# Designing a nanobody against a YciI family protein

The target, a YciI family protein from Streptomycetaceae: MVPYMVLMYADPAATEAMTAEERAEVFRGNDRLHEDLAGTGEMLNGAGLPLPRDATAIRLRRDGTTTADGPLTGATEQLTASYLVDCATPERALEIAGRV

The starting binder, a nanobody: QVQLQESGGGLVQPGGSLRLSCAASGSVSGINVMGWYRQAPGKQRELVAAIARSGSTEYADSVKGRFTISRDNAKNTVYLQMNSLKPEDTAVYYCTAEEFPFFYQYWGQGTQVTVSS

Predicted complex (target, then binder):
């Protein structure tokens, strides 16, 4: 068994544009995944992150440290959640990642 | 973990009004969408209204013009003003809170709304 970290990224604007019915479908899929991983004991941890606007970026440079509000990058897709899973094979970890 | 505390349900006559409140506590910094669903006996749970942190709203067709959702982002509290209530609005109303984008959806215990003469 080897731990894997699965990092989830999403576009906040595209997410906001989804209807409640579309979001409900995604939540149903995620609920099944969470139940399956709990049943197999593969789920070590999982966390949803605060909204990207609430992030703090800290950069260490030779001439000092800077701190800025907001996400680390200006990229369209932003880090939103992480899973830590304990899997027997890399193929299983990729299968789990594909379901998220 | 997020805990949801609902209040404001009850018995009201047709044409009357009620205001539901739901406060979220705990690890609330990741909550984006809050709202209400309802479930009448023998029916599936259905959306009533939802509101994002941005203020963007979504309503079921059956309640448009009669119900208004609002929120106080500083208090992590969502409100549902229900006007012109009809007997078909009778249901258990559940508050929800959704982690961005779809990590967990949390549900309240439900509050009964009964519209009856």
């Amino acid at each position: 068994m080897v731990p894997y970290m699965v990092l989830m990224y999403a576009d906040p604007a595209a997410t906001e544009a989804m209807t409640a019915e579309e979001r409900a479908e995604v939540f149903r899929g995620n609920d099944r995944l969470h139940e399956d991983l709990a049943g197999t004991g593969e789920m070590l941890n999982g966390a949803g992150l605060p909204l990207p606007r609430d992030a703090t970026a800290i950069r260490l440079r030779r001439d000092g440290t800077t701190t800025a509000d907001g996400p680390l990058t200006g990229a369209t897709e932003q880090l939103t959640a992480s899973y830590l899973v304990d899997c027997a094979t890399p193929e299983r970890a990729l299968e789990i990642a594909g379901r998220v | 973990q997020v805990q949801l505390q609902e209040s404001g349900g009850g018995l009201v006559q047709p044409g009357g009004s009620l205001r539901l409140s739901c406060a979220a506590s705990g690890s609330v910094s990741g909550i984006n969408v809050m709202g209400w669903y309802r479930q009448a006996p023998g029916k599936q749970r259905e959306l009533v209204a939802a509101i994002a942190r941005s203020g963007s709203t979504e309503y079921a067709d059956s309640v448009k013009g009669r119900f208004t959702i609002s929120r106080d982002n500083a208090k992590n509290t969502v409100y549902l003003q229900m006007n012109s209530l009809k007997p078909e609005d009778t249901a258990v109303y559940y508050c929800t809170a959704e982690e961005f984008p779809f990590f967990y959806q949390y549900w309240g215990q439900g509050t009964q709304v009964t519209v009856s003469s």

The site combines helices, strands and loops. Binder CDR3 places Phe100 near target Leu51 and Pro52, Phe102 against the helix bearing target Arg23 and Phe27, and Phe103 across the strand at target Gly46 to Gly48. Binder Glu58 and Glu98 form salt bridges with target Arg23.

Numbering is sequential along each chain and follows no antibody scheme. Each trial modifies the best design so far, the incumbent. Every structure and every change in binding is computed, not measured.

## 1. F102W, F103Y and Y104F

Binder Phe102 and Phe103 cover the helix and strand, while Tyr104 grazes target Phe27. The triple variant seems, by prediction, to bind about as strongly as the incumbent, which stays. Trp102 and Tyr103 make only glancing contacts, as does Phe104, so the contacts do not explain the tie.

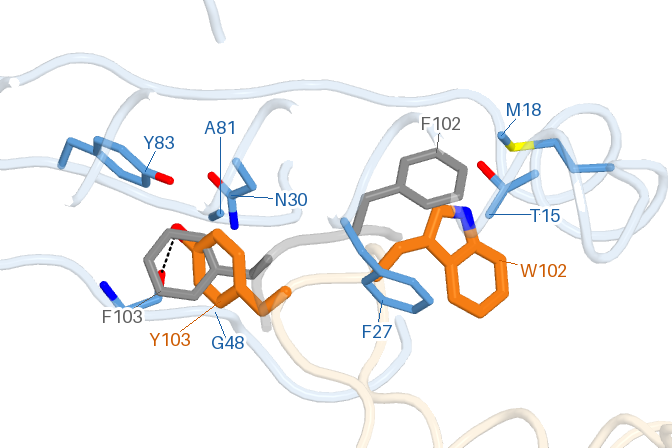
F102W and F103Y near target Phe27, Asn30 and Tyr83, with old side chains gray, new ones orange and target residues blue. The close-ups each come from a single predicted structure, whose polar contacts are dashed; the description keeps to bonds found in a majority of the models.

## 2. N32Y

Binder Asn32, in CDR1, rests on target Leu51. Benchmarked against the incumbent, N32Y ranks about equally for predicted binding and is set aside. Tyrosine also reaches target Thr15 and Glu16, so extra contact need not bring a gain.

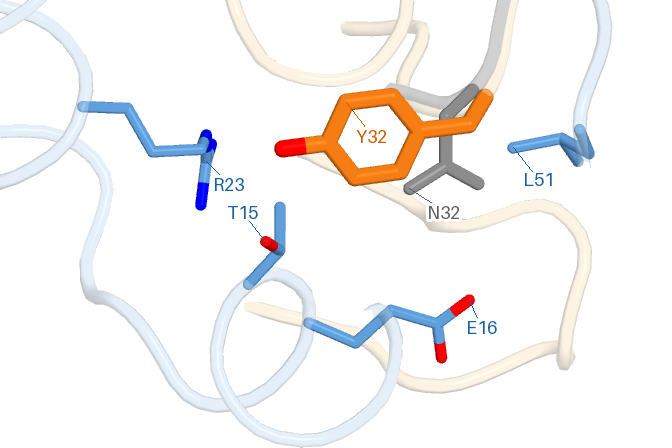
N32Y near target Thr15, Glu16 and Leu51.

## 3. P101E

Binder Pro101 lies against target Ala10, Thr15 and Thr80. The variant's computed affinity decreases, so proline stays. No reliable pose emerges, but a longer, charged side chain may suit this largely nonpolar spot poorly.

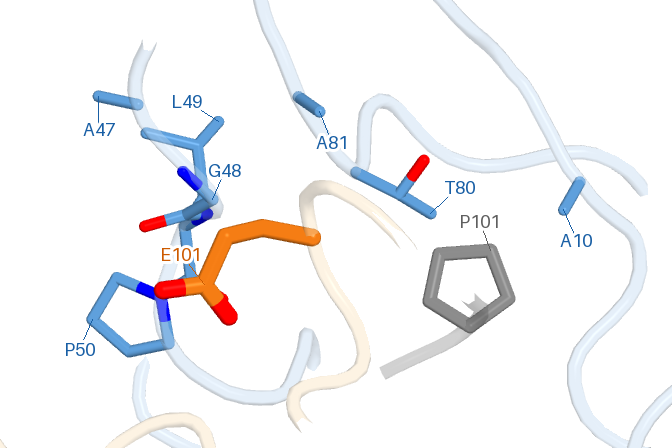
P101E laid onto the earlier pose, near target Ala10, Gly48 and Thr80.

## 4. Y104K

Binder Tyr104, in CDR3, only brushes target Phe27. Modelled engagement intensifies with Y104K, which joins the incumbent.

Lysine packs against Phe27, plausibly through its hydrocarbon stem. The pose also shifts, moving binder Phe102 toward target Met8 and Tyr83, and binder Phe103 toward target Met18 and Val26. The gain may therefore extend beyond the lysine's own contact.

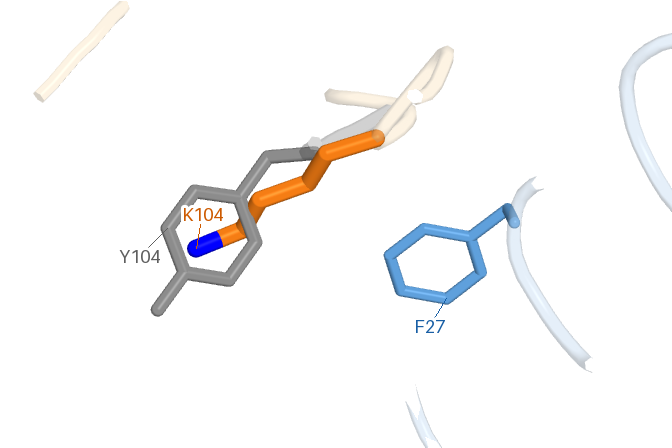
Y104K beside target Phe27, with the old binder laid onto the new pose.

## 5. R53D, S54H and F102Y

In CDR2, binder Arg53 meets the like-charged target Arg53, and Ser54 hydrogen-bonds to target Glu16. Binder Phe102 touches target Met8, Asn30, Ala81 and Tyr83. The variant is predicted to be a far weaker binder than the incumbent and is dropped.

Asp53 and His54 make no lasting contact, and in a shifted pose Tyr102 hydrogen-bonds to the backbone of target Thr15. Lost CDR2 contacts may contribute, but the substitutions cannot be separated.

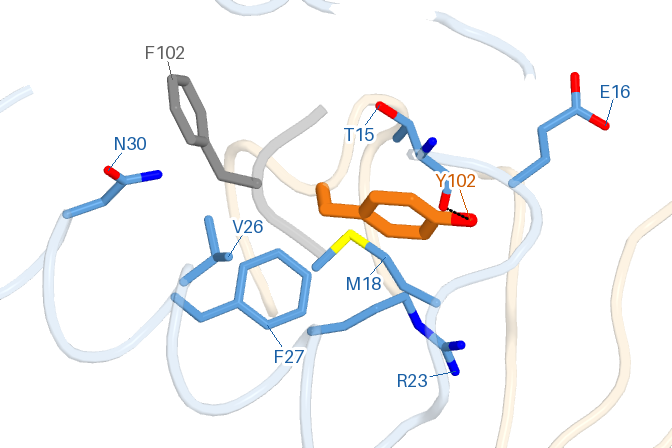
F102Y near target Thr15, Met18, Arg23 and Phe27.

## 6. V33S, R53S and F103Y

Consider these substitutions together. Binder Val33 touches target Arg23, binder Arg53 touches target Arg53, and binder Phe103 lies against target Thr15, Met18, Arg23 and Val26. Relative to the incumbent, expected affinity is lowered, and none is kept.

Ser33 hydrogen-bonds to target Arg23, Ser53 disengages, and Tyr103 bonds to the backbone of target Gly46 as the pose moves. The new bonds may not repay the cost of stripping water from polar groups.

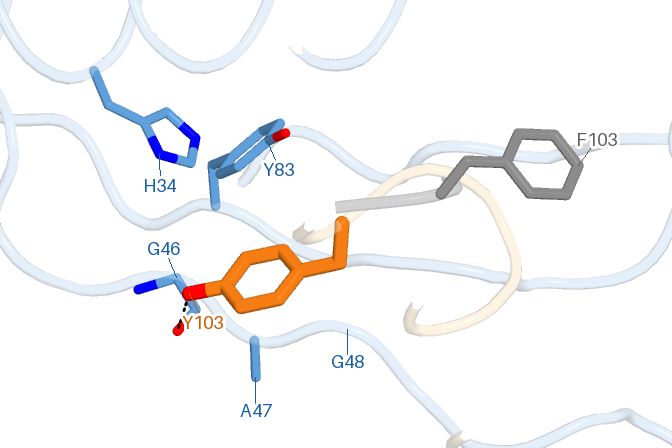
F103Y near target Gly46 to Gly48, with the old binder laid onto the new pose.

## 7. P101S

Binder Pro101 now contacts target Met8, Gly48 and Thr80. In the model, P101S seems to bind more strongly than the incumbent, and it is carried forward with Y104K.

Serine retains the Gly48 and Thr80 contacts, while binder Phe102 and Phe103 return to the helix and strand. A small residue without proline's backbone constraint may let the loop settle better.

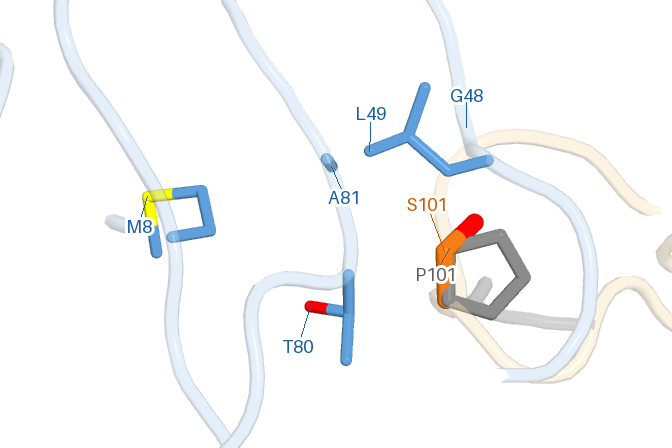
P101S near target Met8, Gly48 and Thr80.

## 8. F100Y

Binder Phe100 nestles among target Pro12, Thr15, Leu51, Pro52 and Thr80. Against the incumbent, F100Y ranks about equally for computed binding and is not adopted. Tyrosine keeps all these partners but Pro12, suggesting that the ring matters and the hydroxyl adds little.

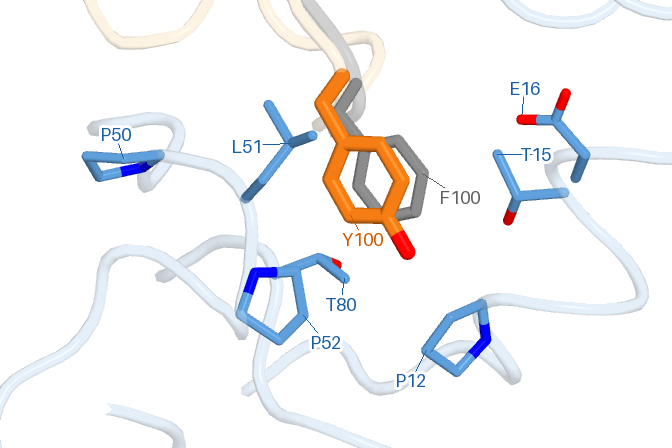
F100Y among target Pro12, Leu51, Pro52 and Thr80.

## 9. V33T

Binder Val33, in CDR1, leans on target Arg23. The variant's predicted affinity is maintained, and valine stays. The similarly shaped threonine only skims Arg23, so this contact probably contributes little.

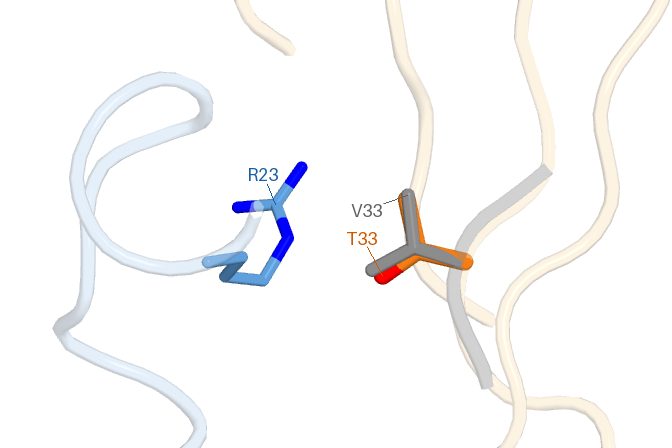
V33T beside target Arg23.

## 10. S29F, S101W and Q105D

Binder Ser29 touches target Pro50, Ser101 touches target Gly48 and Thr80, and Gln105 touches target Phe27. Predicted engagement wanes sharply, and the incumbent stands.

Trp101 hydrogen-bonds to the backbone of target Leu49 and Pro50 but appears to displace binder Phe100 from target Pro52 and Thr80. Phe29 finds no stable partner, and Asp105 lies near the like-charged target Asp31. Any of these could contribute.

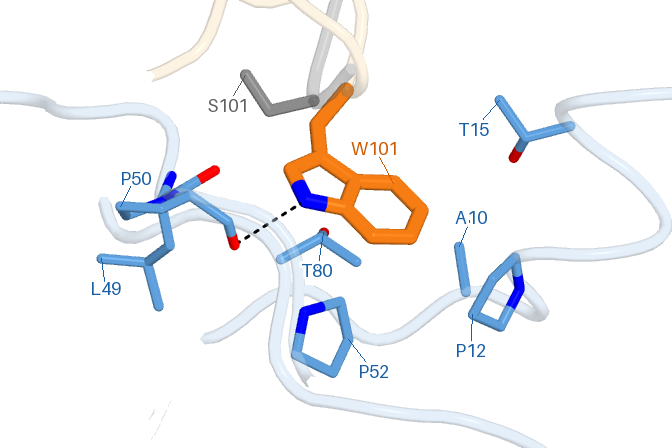
S101W near target Leu49, Pro50, Pro52 and Thr80.

## 11. F102Y

Binder Phe102 sits among target Thr15, Met18, Arg23, Val26 and Phe27, with its backbone hydrogen-bonded to target Asn30. F102Y is modelled as a weaker binder than the incumbent and is discarded. The contacts are unchanged and do not explain this, though a hydroxyl may be costly in such nonpolar surroundings.

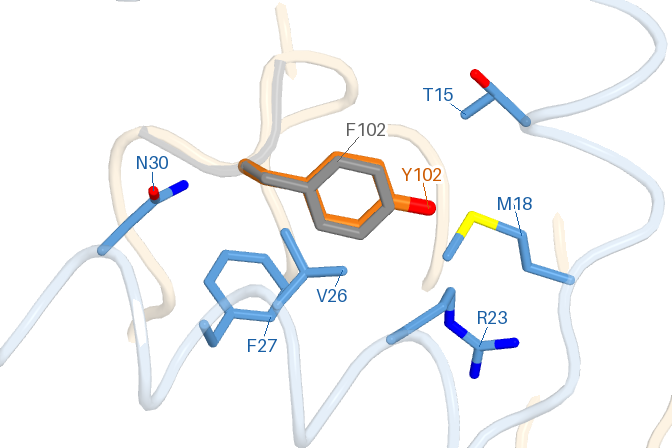
F102Y among target Met18, Arg23, Val26 and Phe27.

## 12. G30N, E99F and F103D

Consider binder Gly30, which skims target Leu49 to Leu51, Glu99, which skims target Phe27 and Gly48, and Phe103, which covers target His34, Gly46 to Gly48 and Tyr83. With all three substitutions, computed affinity falls far below the incumbent's, and none is retained.

Asn30 and Asp103 of the binder hydrogen-bond to the backbone of target Gly48, while Phe99 hardly engages. Replacing a ring on the flat strand with a charge is a likely cost, though it is not tested alone.

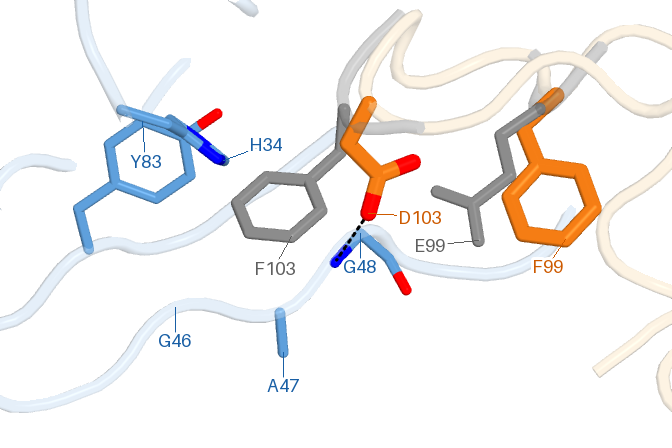
F103D and E99F near target His34, Gly48 and Tyr83.

## 13. A52P, S54G and K104R

Binder Ala52 and Ser54 lightly touch target Glu16, and Lys104 now only grazes target Phe27. Prediction suggests that the variant binds about as strongly as the incumbent, which remains. The replacements stay equally peripheral, and a new salt bridge from binder Arg53 to target Asp54 brings no evident net benefit.

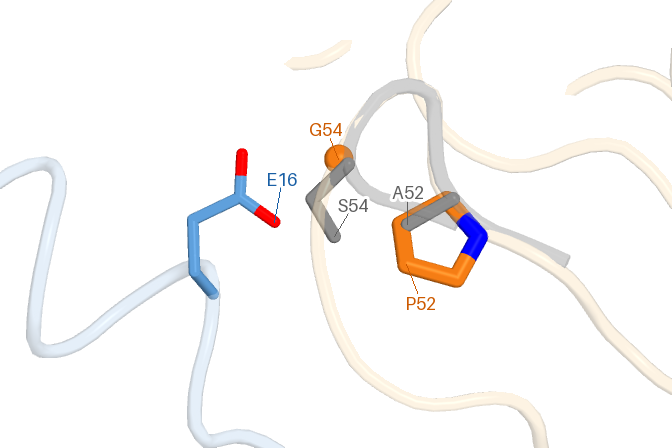
S54G and A52P beside target Glu16.

## 14. S101M

Binder Ser101 rests on target Gly48 and Thr80. Benchmarked against the incumbent, S101M ranks far lower for predicted binding and is rejected. Methionine reaches target Met8, Ala10, Thr80 and Ala81. Together with the glutamate and tryptophan variants, this suggests that the position prefers a small residue, even when a larger one touches more.

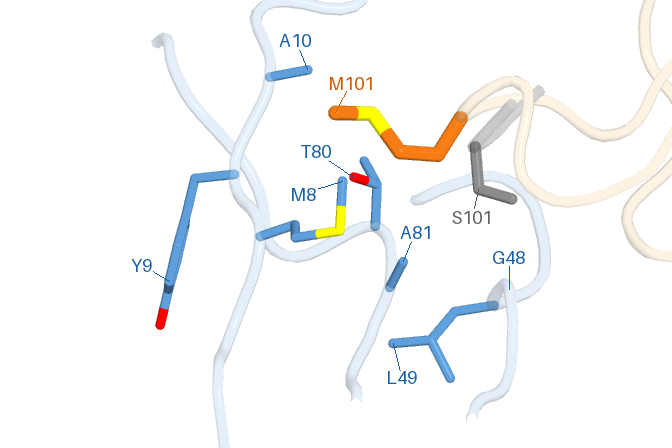
S101M near target Met8, Ala10, Thr80 and Ala81.

## 15. A52R, E99Y and F102W

Binder Ala52 brushes target Glu16, Glu99 brushes target Phe27 and Gly48, and Phe102 occupies its pocket beside the helix. The variant's expected affinity decreases greatly, leaving the incumbent in place.

Arg52 hydrogen-bonds to the backbone of target Glu16 and Met18, and Tyr99 meets target Gly48. Trp102 leaves the pocket for the strand patch used by binder Phe103. That move may hurt, but F102W is tolerated in trial 1, so context probably matters.

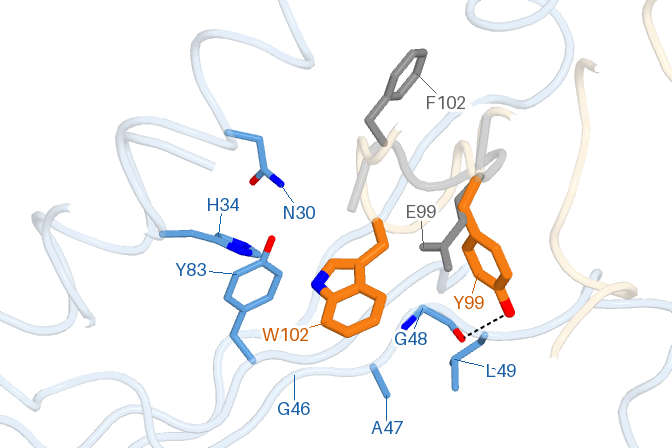
F102W and E99Y near target Asn30, His34, Gly48 and Tyr83.

## 16. F100G

Binder Phe100 fills the space between target Pro12, Thr15, Leu51, Pro52 and Thr80. Modelled engagement wanes steeply with F100G, so phenylalanine stays. Glycine makes only faint contacts, and a new hydrogen bond from binder Glu99 to the backbone of target Gly48 does not compensate. Lost nonpolar packing and a floppier loop are likely causes.

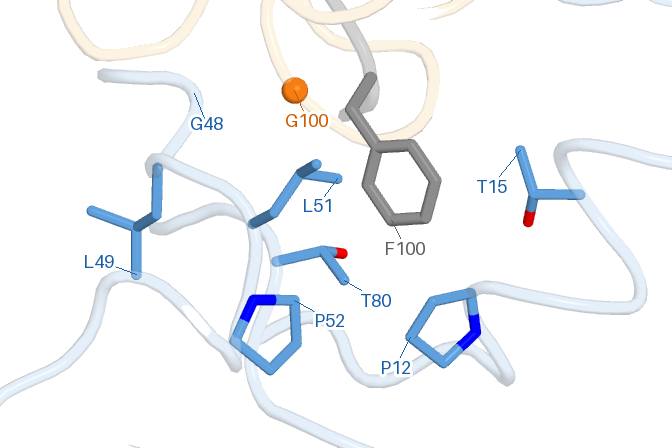
F100G near target Pro12, Leu51, Pro52 and Thr80.

## 17. G30K, I31V and A52R

Binder Gly30 skims target Leu49 to Leu51, Ile31 grazes target Leu51, and Ala52 grazes target Glu16. The variant is predicted to be a stronger binder and becomes the incumbent.

Lys30 packs against target Gly48 and hydrogen-bonds to its backbone, while Val31 remains marginal. Arg52 bonds to the backbone of target Glu16 and Met18, despite the nearby positive charge of target Arg23. Binder Arg53 gains a salt bridge with target Asp54. Long hydrogen-bond donors plausibly help by reaching backbone carbonyls, but no single substitution can be credited, and A52R also appears in the losing variant of trial 15.

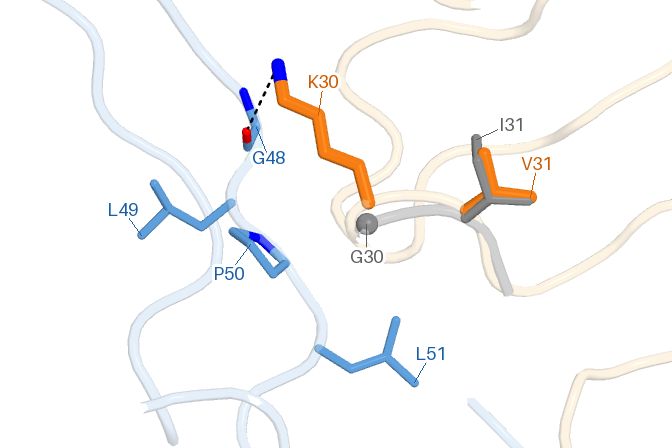
G30K and I31V near target Gly48 to Leu51.

## 18. F102K

Consider F102K, which replaces the binder ring lying against target Met18, Val26 and Phe27. Relative to the incumbent, computed affinity is greatly lowered, and phenylalanine is kept. Lys102 merely brushes target Gly48, the pose shifts, and binder Lys30 loses its hold. The pocket probably cannot accommodate a charge in place of the ring.

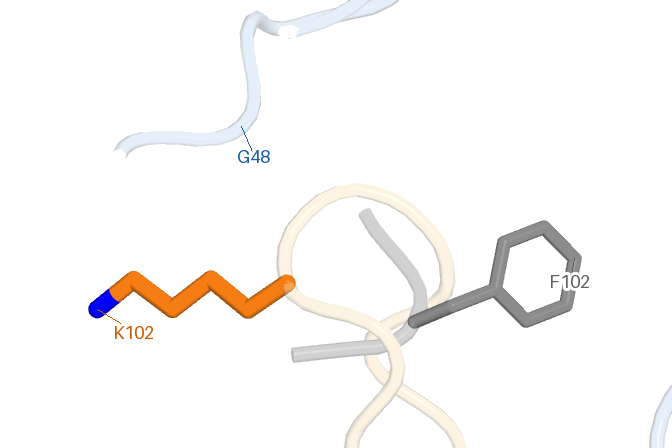
F102K near target Gly48, with the old binder laid onto the new pose.

## 19. K30R

Binder Lys30 hydrogen-bonds to the backbone of target Gly48. In the model, K30R seems to bind about as strongly as the incumbent, so lysine stays. Arginine only skims target Gly48 to Leu51, suggesting that this particular hydrogen bond is dispensable.

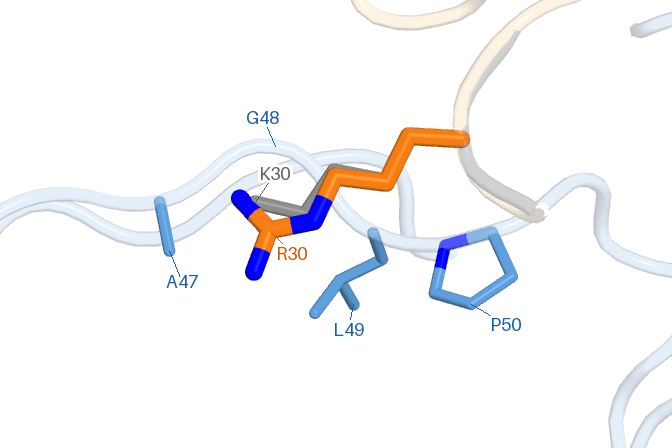
K30R near target Gly48, Leu49 and Pro50.

## What this target wants from a binder

The best design overall: QVQLQESGGGLVQPGGSLRLSCAASGSVSKVNVMGWYRQAPGKQRELVAAIRRSGSTEYADSVKGRFTISRDNAKNTVYLQMNSLKPEDTAVYYCTAEEFSFFKQYWGQGTQVTVSS

It carries G30K, I31V, A52R, P101S and Y104K. It is predicted to bind far better than the starting nanobody, and its interface is modelled with confidence.

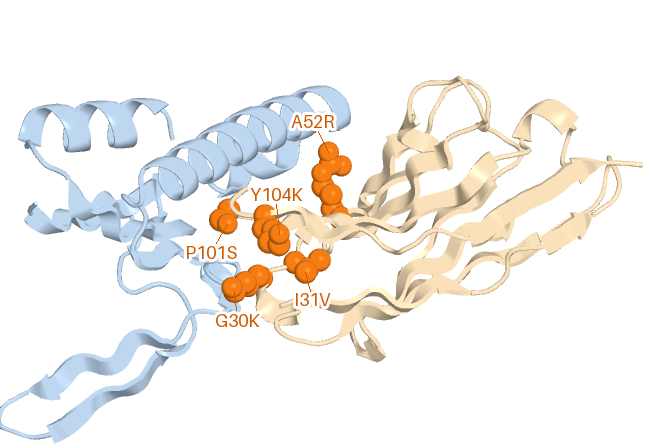
The final complex, with the target pale blue, the binder pale orange and side chains that differ from the start as orange spheres.

The predictions favor an aromatic CDR3 core. Binder position 100 suits phenylalanine or tyrosine against target Leu51 and Pro52. Position 102 prefers phenylalanine beside target Met18, Val26 and Phe27. Phe103 covers the target strand at Gly46 to Gly48, although its value is inferred only from combined substitutions. Within this core, position 101 favors a small residue, with serine the best tried. At its edge, lysine outperforms tyrosine at 104.

Around the core, the favored design has long, basic side chains at binder positions 30 and 52, supported only as part of a combination. It also keeps the salt bridges from binder Glu58 and Glu98 to target Arg23, which no trial tests.

The predictions argue against removing the ring at binder position 100, adding bulk at 101, placing a hydroxyl or positive charge at 102, and probably introducing an acid at 103. Additional contacts alone are a poor guide to predicted affinity.